# A nanobody against a lipocalin-family protein

The target is a eukaryotic lipocalin/cytosolic fatty-acid binding domain-containing protein.

Target sequence: MGFCCSCLKPELKGVDKVQVPQMLGSWYVVGVIPTPFEKGACNPTEVYTWNHDTDCIDVDFHFNDRTLDGPVKSVPQKLYTGGYPDASGKWLASPIWPLKLDYTIMAVSSTYDWVVVGHRSRSFFWIMARQPVLDQAIIQNAMELGKAAGFDMTKIEFPEHSVAPAAPPAKGV

Starting nanobody, numbered sequentially along the chain: QVQLQESGGGLVQPGGSLRLSCAASGTSISSLNMGWYRQAPGKERELVASIIYLGSTKYAESVEGRFTISRDNVKNTLYLQMNSLKPEDTAMYYCRDRVGGSWGQGTQVTVSS

Modelled complex:
Amino acid sequence: MGFCCSCLKPELKGVDKVQVPQMLGSWYVVGVIPTPFEKGACNPTEVYTWNHDTDCIDVDFHFNDRTLDGPVKSVPQKLYTGGYPDASGKWLASPIWPLKLDYTIMAVSSTYDWVVVGHRSRSFFWIMARQPVLDQAIIQNAMELGKAAGFDMTKIEFPEHSVAPAAPPAKGV
Amino acid sequence: QVQLQESGGGLVQPGGSLRLSCAASGTSISSLNMGWYRQAPGKERELVASIIYLGSTKYAESVEGRFTISRDNVKNTLYLQMNSLKPEDTAMYYCRDRVGGSWGQGTQVTVSS
């Protein structure tokens, strides 16, 4: 009876309210405890589009394989939000039918510029932003949130991105 | 893939009620975006009621207030309670996994005096 207790972990707390239209568009993955699909990904990007016929989000997850200039791979997925335009932060991701993964929005900025997502098992974790670079203080706060919720932050990776915003206007490269 | 089987259709008088059932197997209905559709002769199938992940519901204007979609997660079964039935509700009724695309075989509802 050496059964692992990961399936018995407490529910992750999601934010109470999410405005689903504000979650749509492009997200850069800037920090990750990866699934097997994401290992070695460069430029990992998720594009969320609302599908009125299915009442869920169509996800285009794409990345460059292994290197910044590697072959582009795309993995279409579905996100079940449980509501529109308003939902809680407790969603389900479906990377391939019929697989469903907990997608708990643990935090989101008031301007929807960044989001922190976790799986209830504490095995997968995402920090996503509207730009391929995110303020280090925000990244550290996201990691503290994950640690407090039971994630092993020693497993976090920071994917490389070739597209980065220019340095602040007062200073060049 | 989810397998779906409808039942509960029949002949009913105007103003009457019926409850349709849709038994699902192959995956849990609680995590699906489900719908009831209907098709009258010569018309395309139309969505009449939906229930999505976490239980939010929507209804076509023509049935709102008269039809109620629900599910029993223990029995893995979707329901459509149809009250105050009218002749224009006569159709073949289908349940559907809206995201996966699976349909049931359909159950006939006929409303006539």
């Amino acid at each position: 009876m050496g059964f692992c207790c990961s399936c018995l972990k407490p529910e992750l707390k999601g934010v109470d309210k999410v405005q689903v239209p504000q979650m749509l568009g492009s997200w850069y993955v800037v920090g990750v405890i990866p699934t097997p699909f994401e290992k070695g990904a460069c430029n990992p990007t998720e594009v969320y589009t609302w599908n009125h016929d299915t009442d869920c989000i169509d996800v285009d997850f794409h990345f460059n394989d292994r290197t910044l200039d590697g072959p582009v791979k795309s993995v279409p997925q579905k996100l079940y939000t449980g509501g529109y335009p308003d939902a809680s932060g407790k969603w389900l991701a479906s990377p391939i039918w019929p697989l469903k993964l907990d997608y708990t929005i643990m935090a989101v900025s008031s301007t929807y510029d960044w989001v922190v997502v976790g799986h209830r098992s504490r095995s997968f974790f995402w920090i996503m932003a509207r730009q391929p670079v995110l303020d280090q203080a925000i990244i550290q706060n996201a990691m503290e949130l994950g640690k407090a919720a039971g994630f092993d932050m020693t497993k976090i990776e920071f994917p490389e991105h070739s597209v980065a915003p220019a340095a602040p206007p007062a200073k060049g490269v | 893939q989810v397998q779906l089987q409808e039942s509960g259709g029949g002949l009913v008088q105007p103003g009457g009620s019926l409850r349709l059932s849709c038994a699902a197997s192959g995956t849990s209905i609680s995590s699906l975006n489900m719908g009831w559709y209907r098709q009258a002769p010569g018309k395309e199938r139309e969505l009449v009621a939906s229930i999505i992940y976490l239980g939010s519901t929507k209804y076509a204007e023509s049935v709102e207030g008269r039809f109620t979609i629900s599910r029993d997660n223990v029995k893995n079964t979707l329901y459509l309670q149809m009250n105050s039935l009218k002749p224009e509700d006569t159709a073949m009724y289908y349940c559907r996994d809206r995201v996966g695309g699976s349909w049931g075989q359909g159950t006939q509802v006929t409303v006539s005096s």

All structures and effects described here come from computational prediction, and none was measured.

## Step 1: Y53M

In silico, the affinity of the Y53M variant fell far below that of the parent sequence (the best design so far, here the starting one). Binder Tyr53, in CDR2, had rested against target Tyr80, Thr81, Gly82, Trp91 and Leu92 and formed a hydrogen bond to the backbone of Lys90. With methionine, the complex could not be modelled reliably. A flexible thioether lacks both the flat ring and the hydroxyl of tyrosine, which suggests that this patch needed more than hydrophobic character. Tyr53 stayed.

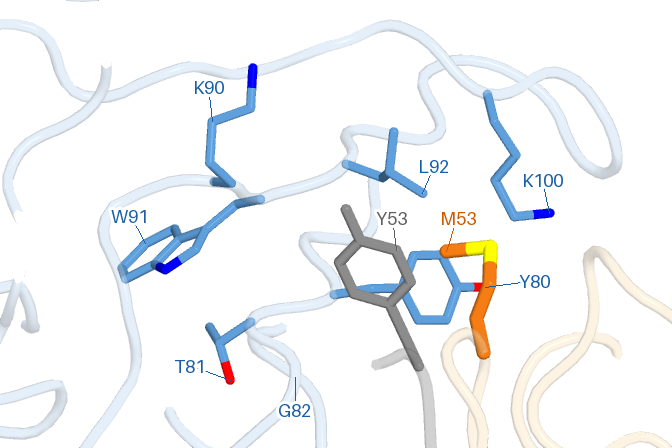
Y53M beside target Tyr80, Gly82, Lys90, Trp91 and Leu92, with the old side chain in gray, the new one in orange and target residues in blue. These views use one predicted model apiece and draw its polar contacts as dashes; the text follows the consensus of the predictions, so the two can differ.

## Step 2: I52V

Predicted binding after I52V was better than that of the parent sequence. Binder Ile52, also in CDR2, had packed against target Gly82, and valine kept that contact while adding one with Asp55. Valine is β-branched like isoleucine but a carbon shorter, so it may have let the loop settle closer to the target. The change was carried forward.

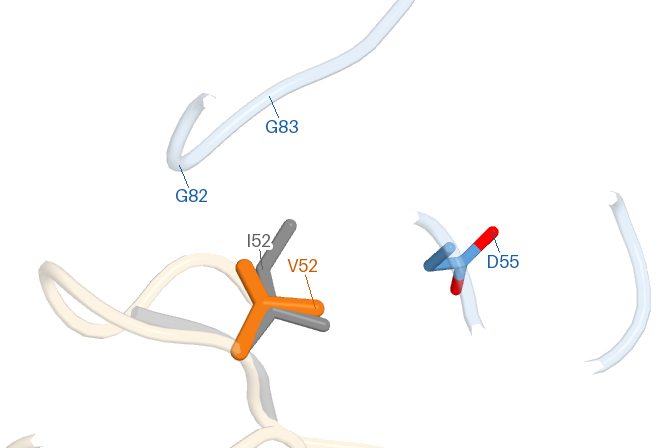
I52V with target Asp55, Gly82 and Gly83.

## Step 3: Y53E/L54T

In this binder, Y53E/L54T was predicted to reduce binding sharply. Binder Tyr53 had been contacting target Tyr80, Trp91, Leu92 and the Lys90 backbone, while binder Leu54 lay against Gly82. The variant had no dependable docking position. Glutamate would bring a charge to a largely aromatic and aliphatic patch, and threonine offers less nonpolar surface than leucine. Either could have contributed, and both were discarded.

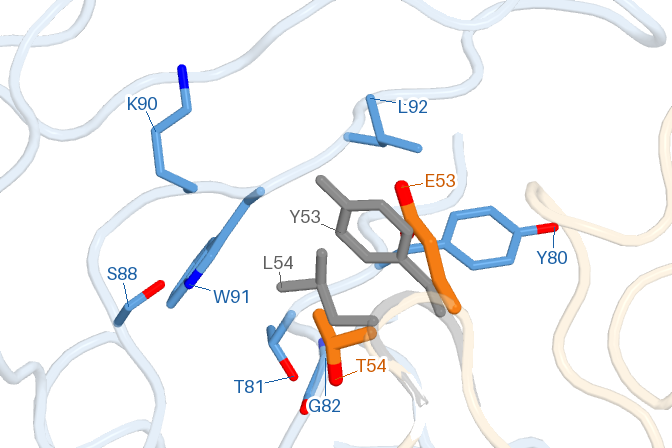
Y53E/L54T, superimposed on the parent pose, near target Tyr80, Gly82, Lys90, Trp91 and Leu92.

## Step 4: D97E/R98K

The D97E/R98K variant was computed to bind the target more strongly than the parent sequence. In CDR3, binder Asp97 had made no consistent contact, whereas the longer Glu97 reached target Trp97, packing against it and forming a hydrogen bond. Binder Val2 and Thr27 also came to touch that tryptophan.

Binder Lys98 preserved the arginine's salt bridge to target Asp55 and its packing on Thr54, but gave up the hydrogen bond to the Asp53 backbone. Binder Val99 also lost contact with target Cys56. The new interactions around the tryptophan plausibly outweighed these losses, although the two changes were not assessed separately. Both entered the parent sequence.

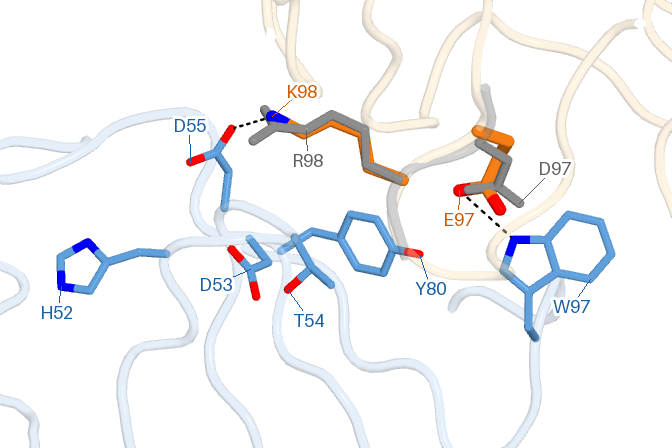
D97E/R98K with target Asp53, Thr54, Asp55, Tyr80 and Trp97.

## Step 5: S56L

The S56L variant probably bound much less strongly, according to the prediction. Binder Ser56, in CDR2, had only grazed target Gly82, and leucine brushed Gly82, Gly83 and Tyr84 without packing firmly. Elsewhere, binder Ser31 lost its side-chain hydrogen bond to target Lys100. These small differences do not readily explain so large a drop, though a bulky nonpolar group may have been ill suited to this edge of the interface. Serine was retained.

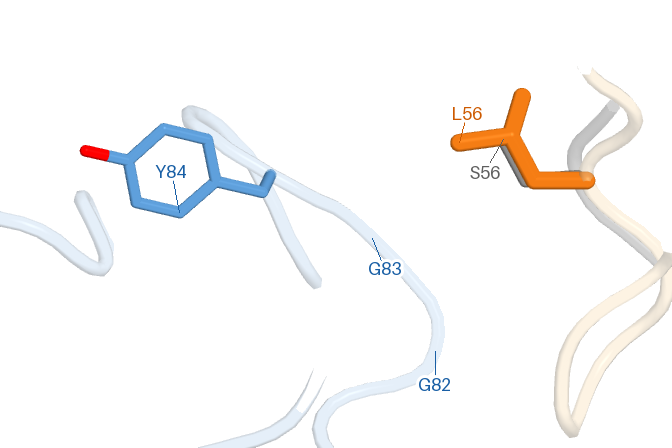
S56L next to target Gly82, Gly83 and Tyr84.

## Step 6: V99L/G100R

The modelled affinity of V99L/G100R declined steeply relative to the parent sequence. In CDR3, binder Val99 had fitted against target Lys78, Tyr80 and Trp97, with Gly100 just skimming Trp97. No trustworthy arrangement emerged for the variant. Leucine may have been too long for the space valine filled, or arginine may have crowded the loop and removed the backbone freedom of glycine. Neither change was kept.

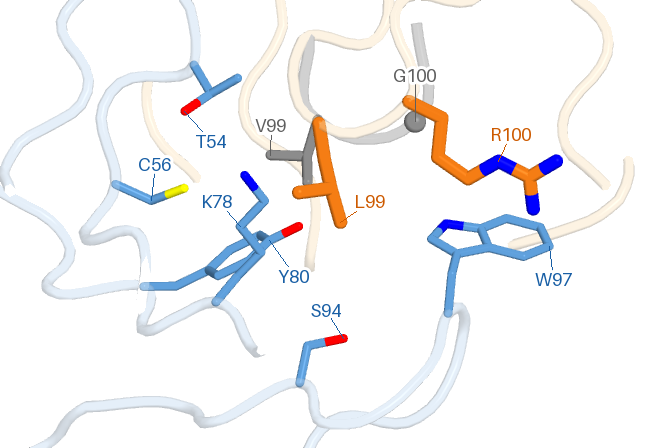
V99L/G100R with target Thr54, Lys78, Tyr80 and Trp97.

## Step 7: S31R/E97K

After S31R/E97K, binding was predicted to be far worse than that of the parent sequence. Binder Ser31, in CDR1, had hydrogen-bonded to target Lys100 through both backbone and side chain, and binder Glu97 had engaged target Trp97. The variant's placement was uncertain. Arginine would put a positive charge near Lys100, while lysine could not accept a hydrogen bond from the indole as a carboxylate can. Their separate effects remained unknown, and the pair was dropped.

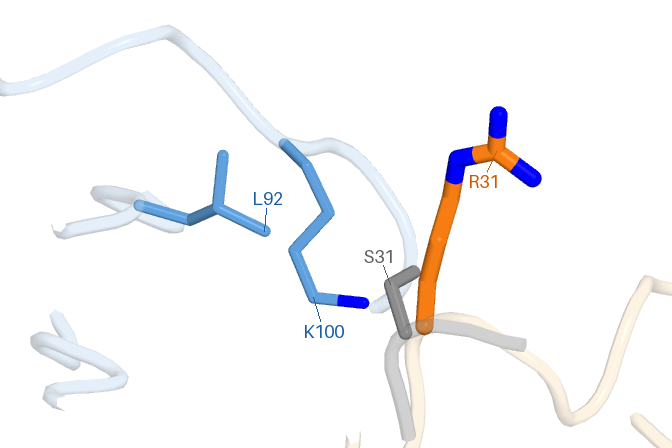
S31R, superimposed on the parent pose, beside target Leu92 and Lys100.

## Step 8: M34V

In this binder, M34V boosted predicted binding. Neither methionine nor valine at this CDR1 position made steady contact with the target, and the side chain here usually points into the nanobody core. The differences appeared elsewhere: binder Glu97 gained packing and a hydrogen bond with target Tyr80, and binder Val2 reached target Pro98. Meanwhile, binder Thr27 left target Trp97, and binder Ser31 lost its side-chain hydrogen bond to Lys100.

The smaller residue probably acted indirectly, by adjusting how the loops sat. The gain also suggested that the Ser31 side-chain bond was dispensable, making its loss an unlikely sole cause of the decline in step 5. Val34 was adopted.

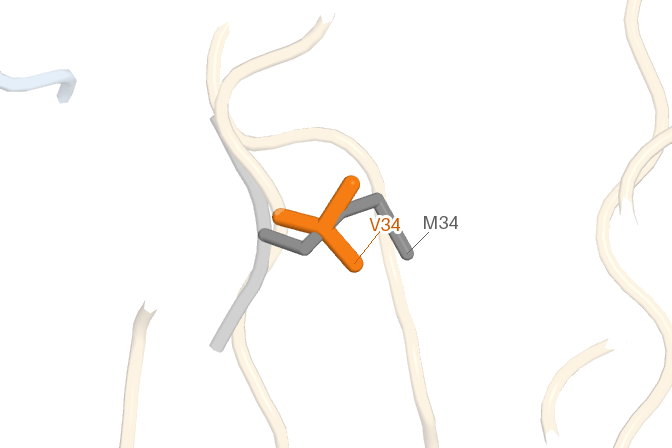
M34V, with no target residue close enough to be drawn.

## Step 9: S31A/N33R

Assessed against the target, S31A/N33R was predicted to bind far less strongly than the parent sequence. Binder Ser31 had been holding target Lys100 through its backbone alone. Binder Asn33, also in CDR1, had hydrogen-bonded to the backbones of target Thr54 and Asp55 and packed on Tyr80. The variant found no well-defined binding mode. Since alanine could in principle keep a backbone bond, the replacement of a compact amide by a long arginine was the likelier cause, though this was not isolated. The parent sequence stood.

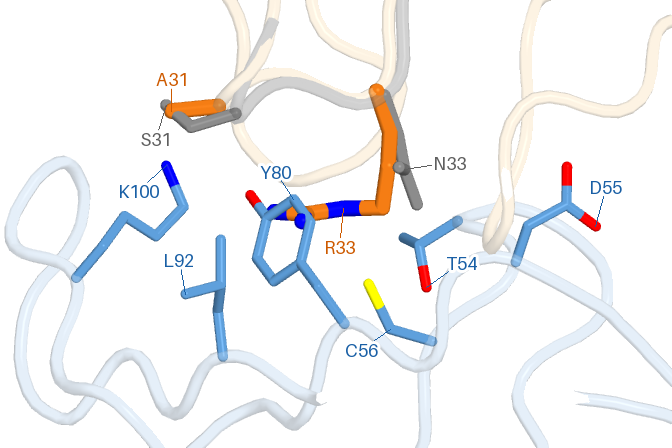
S31A/N33R, superimposed on the parent pose, with target Thr54, Asp55, Tyr80 and Lys100.

## Step 10: Y53W

By prediction, the Y53W variant probably bound less strongly than the parent sequence. Binder Trp53 kept the tyrosine's packing against target Tyr80, Gly82, Trp91 and Leu92 and added Thr81. It exchanged the hydrogen bond to the Lys90 backbone for one to the Tyr80 backbone. The decline was milder than with methionine, consistent with a preference for an aromatic ring, but tyrosine's size and hydroxyl position apparently fitted better. Tyrosine remained in place.

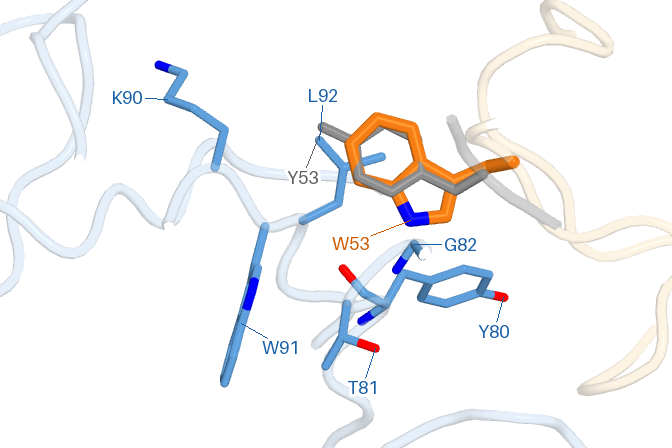
Y53W among target Tyr80, Thr81, Gly82, Lys90, Trp91 and Leu92.

## Step 11: L54I

In silico, L54I lowered affinity markedly relative to the parent sequence. Isoleucine at binder position 54 packed on target Gly82, just as leucine had. Its neighbour Tyr53, however, lost contact with target Trp91 and gained a hydrogen bond to the Tyr80 backbone. Moving the branch closer to the main chain may have nudged the CDR2 tip and unseated the tyrosine, though the contacts only partly account for the size of the effect. Leucine was kept.

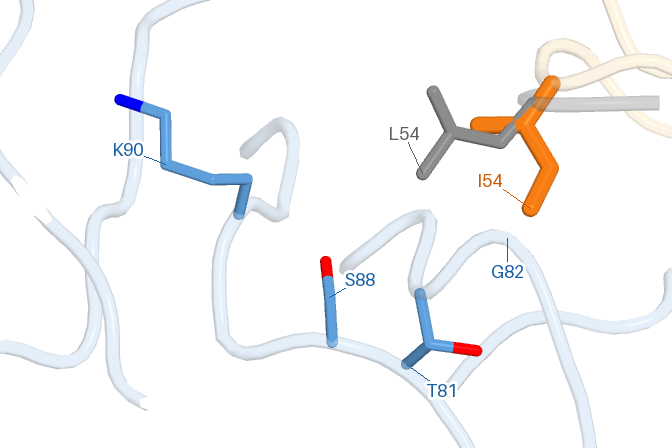
L54I near target Thr81, Gly82, Ser88 and Lys90.

## Step 12: N33D/K98L

Computed binding after N33D/K98L was much weaker than that of the parent sequence. Both binder residues had addressed the same stretch of target: Asn33 bonded to the Thr54 and Asp55 backbones, while Lys98 packed on Thr54 and formed a salt bridge with Asp55. The variant could not be placed with confidence. Aspartate lacks the amide's hydrogen-bond donor and would bring negative charge toward Asp55, just as leucine removed a compensating positive charge. This combined mismatch was a plausible cause, and neither change was taken up.

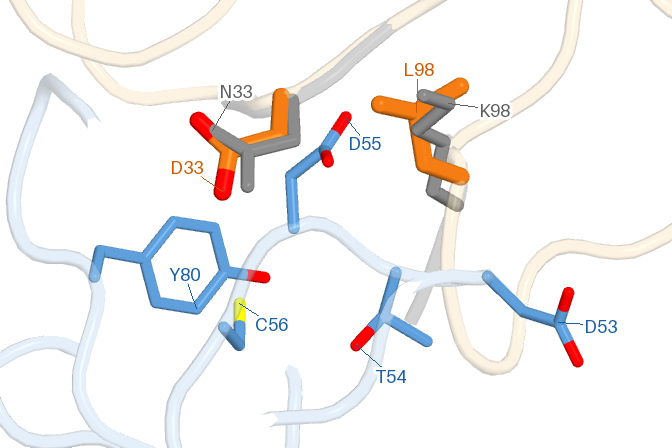
N33D/K98L, superimposed on the parent pose, with target Asp53, Thr54, Asp55 and Tyr80.

## Step 13: Y53I

In this binder, Y53I was expected to reduce binding greatly. Where binder Tyr53 had spanned target Tyr80, Gly82, Trp91 and Leu92 and bonded to the Lys90 backbone, isoleucine yielded no credible complex. As with methionine, a nonpolar side chain without a ring or a hydrogen-bond donor seemed inadequate. The change was set aside.

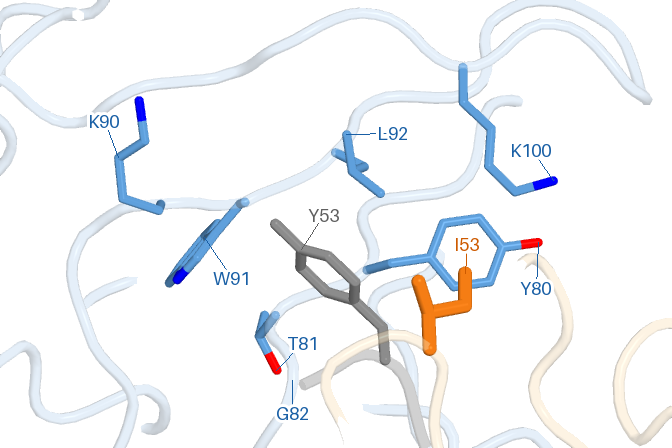
Y53I with target Tyr80, Gly82, Lys90, Trp91 and Leu92.

## Step 14: Y53G/G100Q

The Y53G/G100Q variant was predicted to bind the target far more weakly than the parent sequence. Glycine removed the entire side chain with which binder Tyr53 had covered target Tyr80, Trp91 and Leu92, and glutamine added bulk where binder Gly100 had lightly touched target Trp97. The resulting pose was unreliable. Given the other results at position 53, losing the ring could have been enough, so little was learned about glutamine. Both changes were left out.

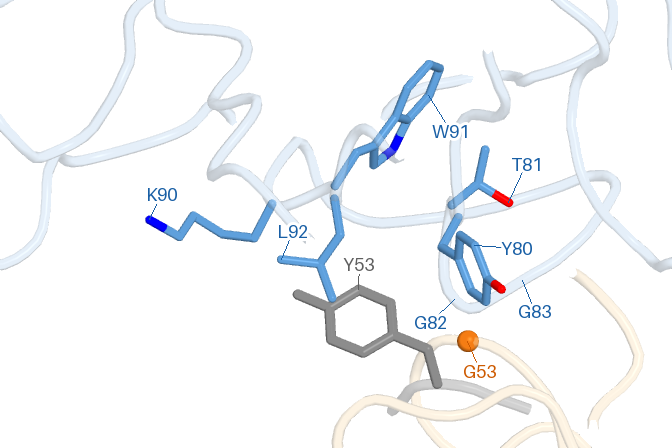
Y53G, superimposed on the parent pose, near target Tyr80, Gly82, Lys90, Trp91 and Leu92.

## Step 15: L54P/E97D

The L54P/E97D variant probably bound much less strongly, as modelled. Binder Pro54 still touched target Gly82, but the surrounding contacts shifted. Binder Tyr53 lost its packing on Gly82 and its bond to the Lys90 backbone, while the Tyr53 backbone and binder Ser56 formed new hydrogen bonds to the Gly82 backbone.

The shorter binder Asp97 lost glutamate's packing and hydrogen bonds with target Tyr80 and Trp97. Binder Val2 left target Pro98, although binder Gln1 gained contact with the tryptophan. A proline-constrained CDR2 and reduced reach from CDR3 may both have mattered, and the parent sequence was left unchanged.

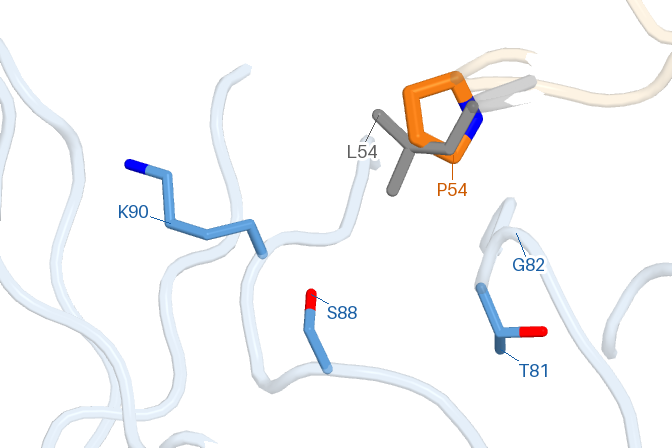
L54P beside target Thr81, Gly82, Ser88 and Lys90.

## The resulting design and what the target favors

The best design, reached at step 8, carried M34V/I52V/D97E/R98K. It had a confidently modelled interface and was predicted to bind far better than the starting nanobody.

Final sequence: QVQLQESGGGLVQPGGSLRLSCAASGTSISSLNVGWYRQAPGKERELVASIVYLGSTKYAESVEGRFTISRDNVKNTLYLQMNSLKPEDTAMYYCREKVGGSWGQGTQVTVSS

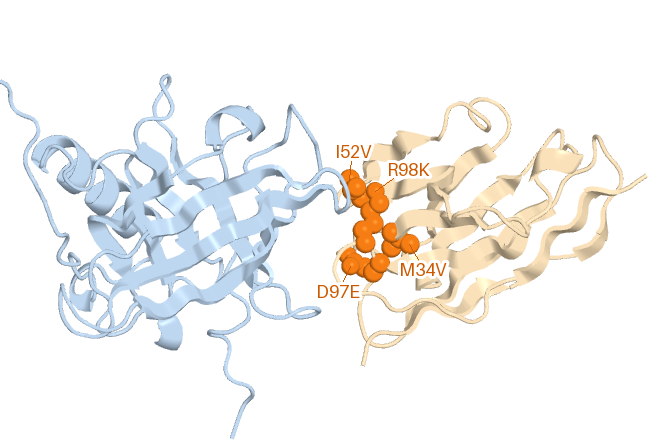
The final complex, with the target in pale blue, the binder in pale orange and the side chains that differ from the start as orange spheres.

The predictions favored tyrosine at binder position 53, with its ring against target Tyr80, Trp91 and Leu92 and a hydrogen bond to the Lys90 backbone. Beside it, they favored Val52 and Leu54 against target Gly82, and a small serine over leucine at position 56.

Around target Thr54 and Asp55, the preferred design offered a neutral amide at binder position 33 and positive charges at 58 and 98, although Lys58 was never varied. Toward target Tyr80 and Trp97, it presented a glutamate at 97, long enough to reach both, and a compact valine at 99. Binder Val2 and the Ser31 backbone supplied further contacts, and Val34 appeared to help from within the fold.

The predictions argued against non-aromatic residues at binder position 53 and against even the conservative isoleucine at 54. With less certainty, because the changes came in pairs, they also disfavored a charge at 33, a shorter or positive side chain at 97, loss of the charge at 98, and added bulk at 99 and 100.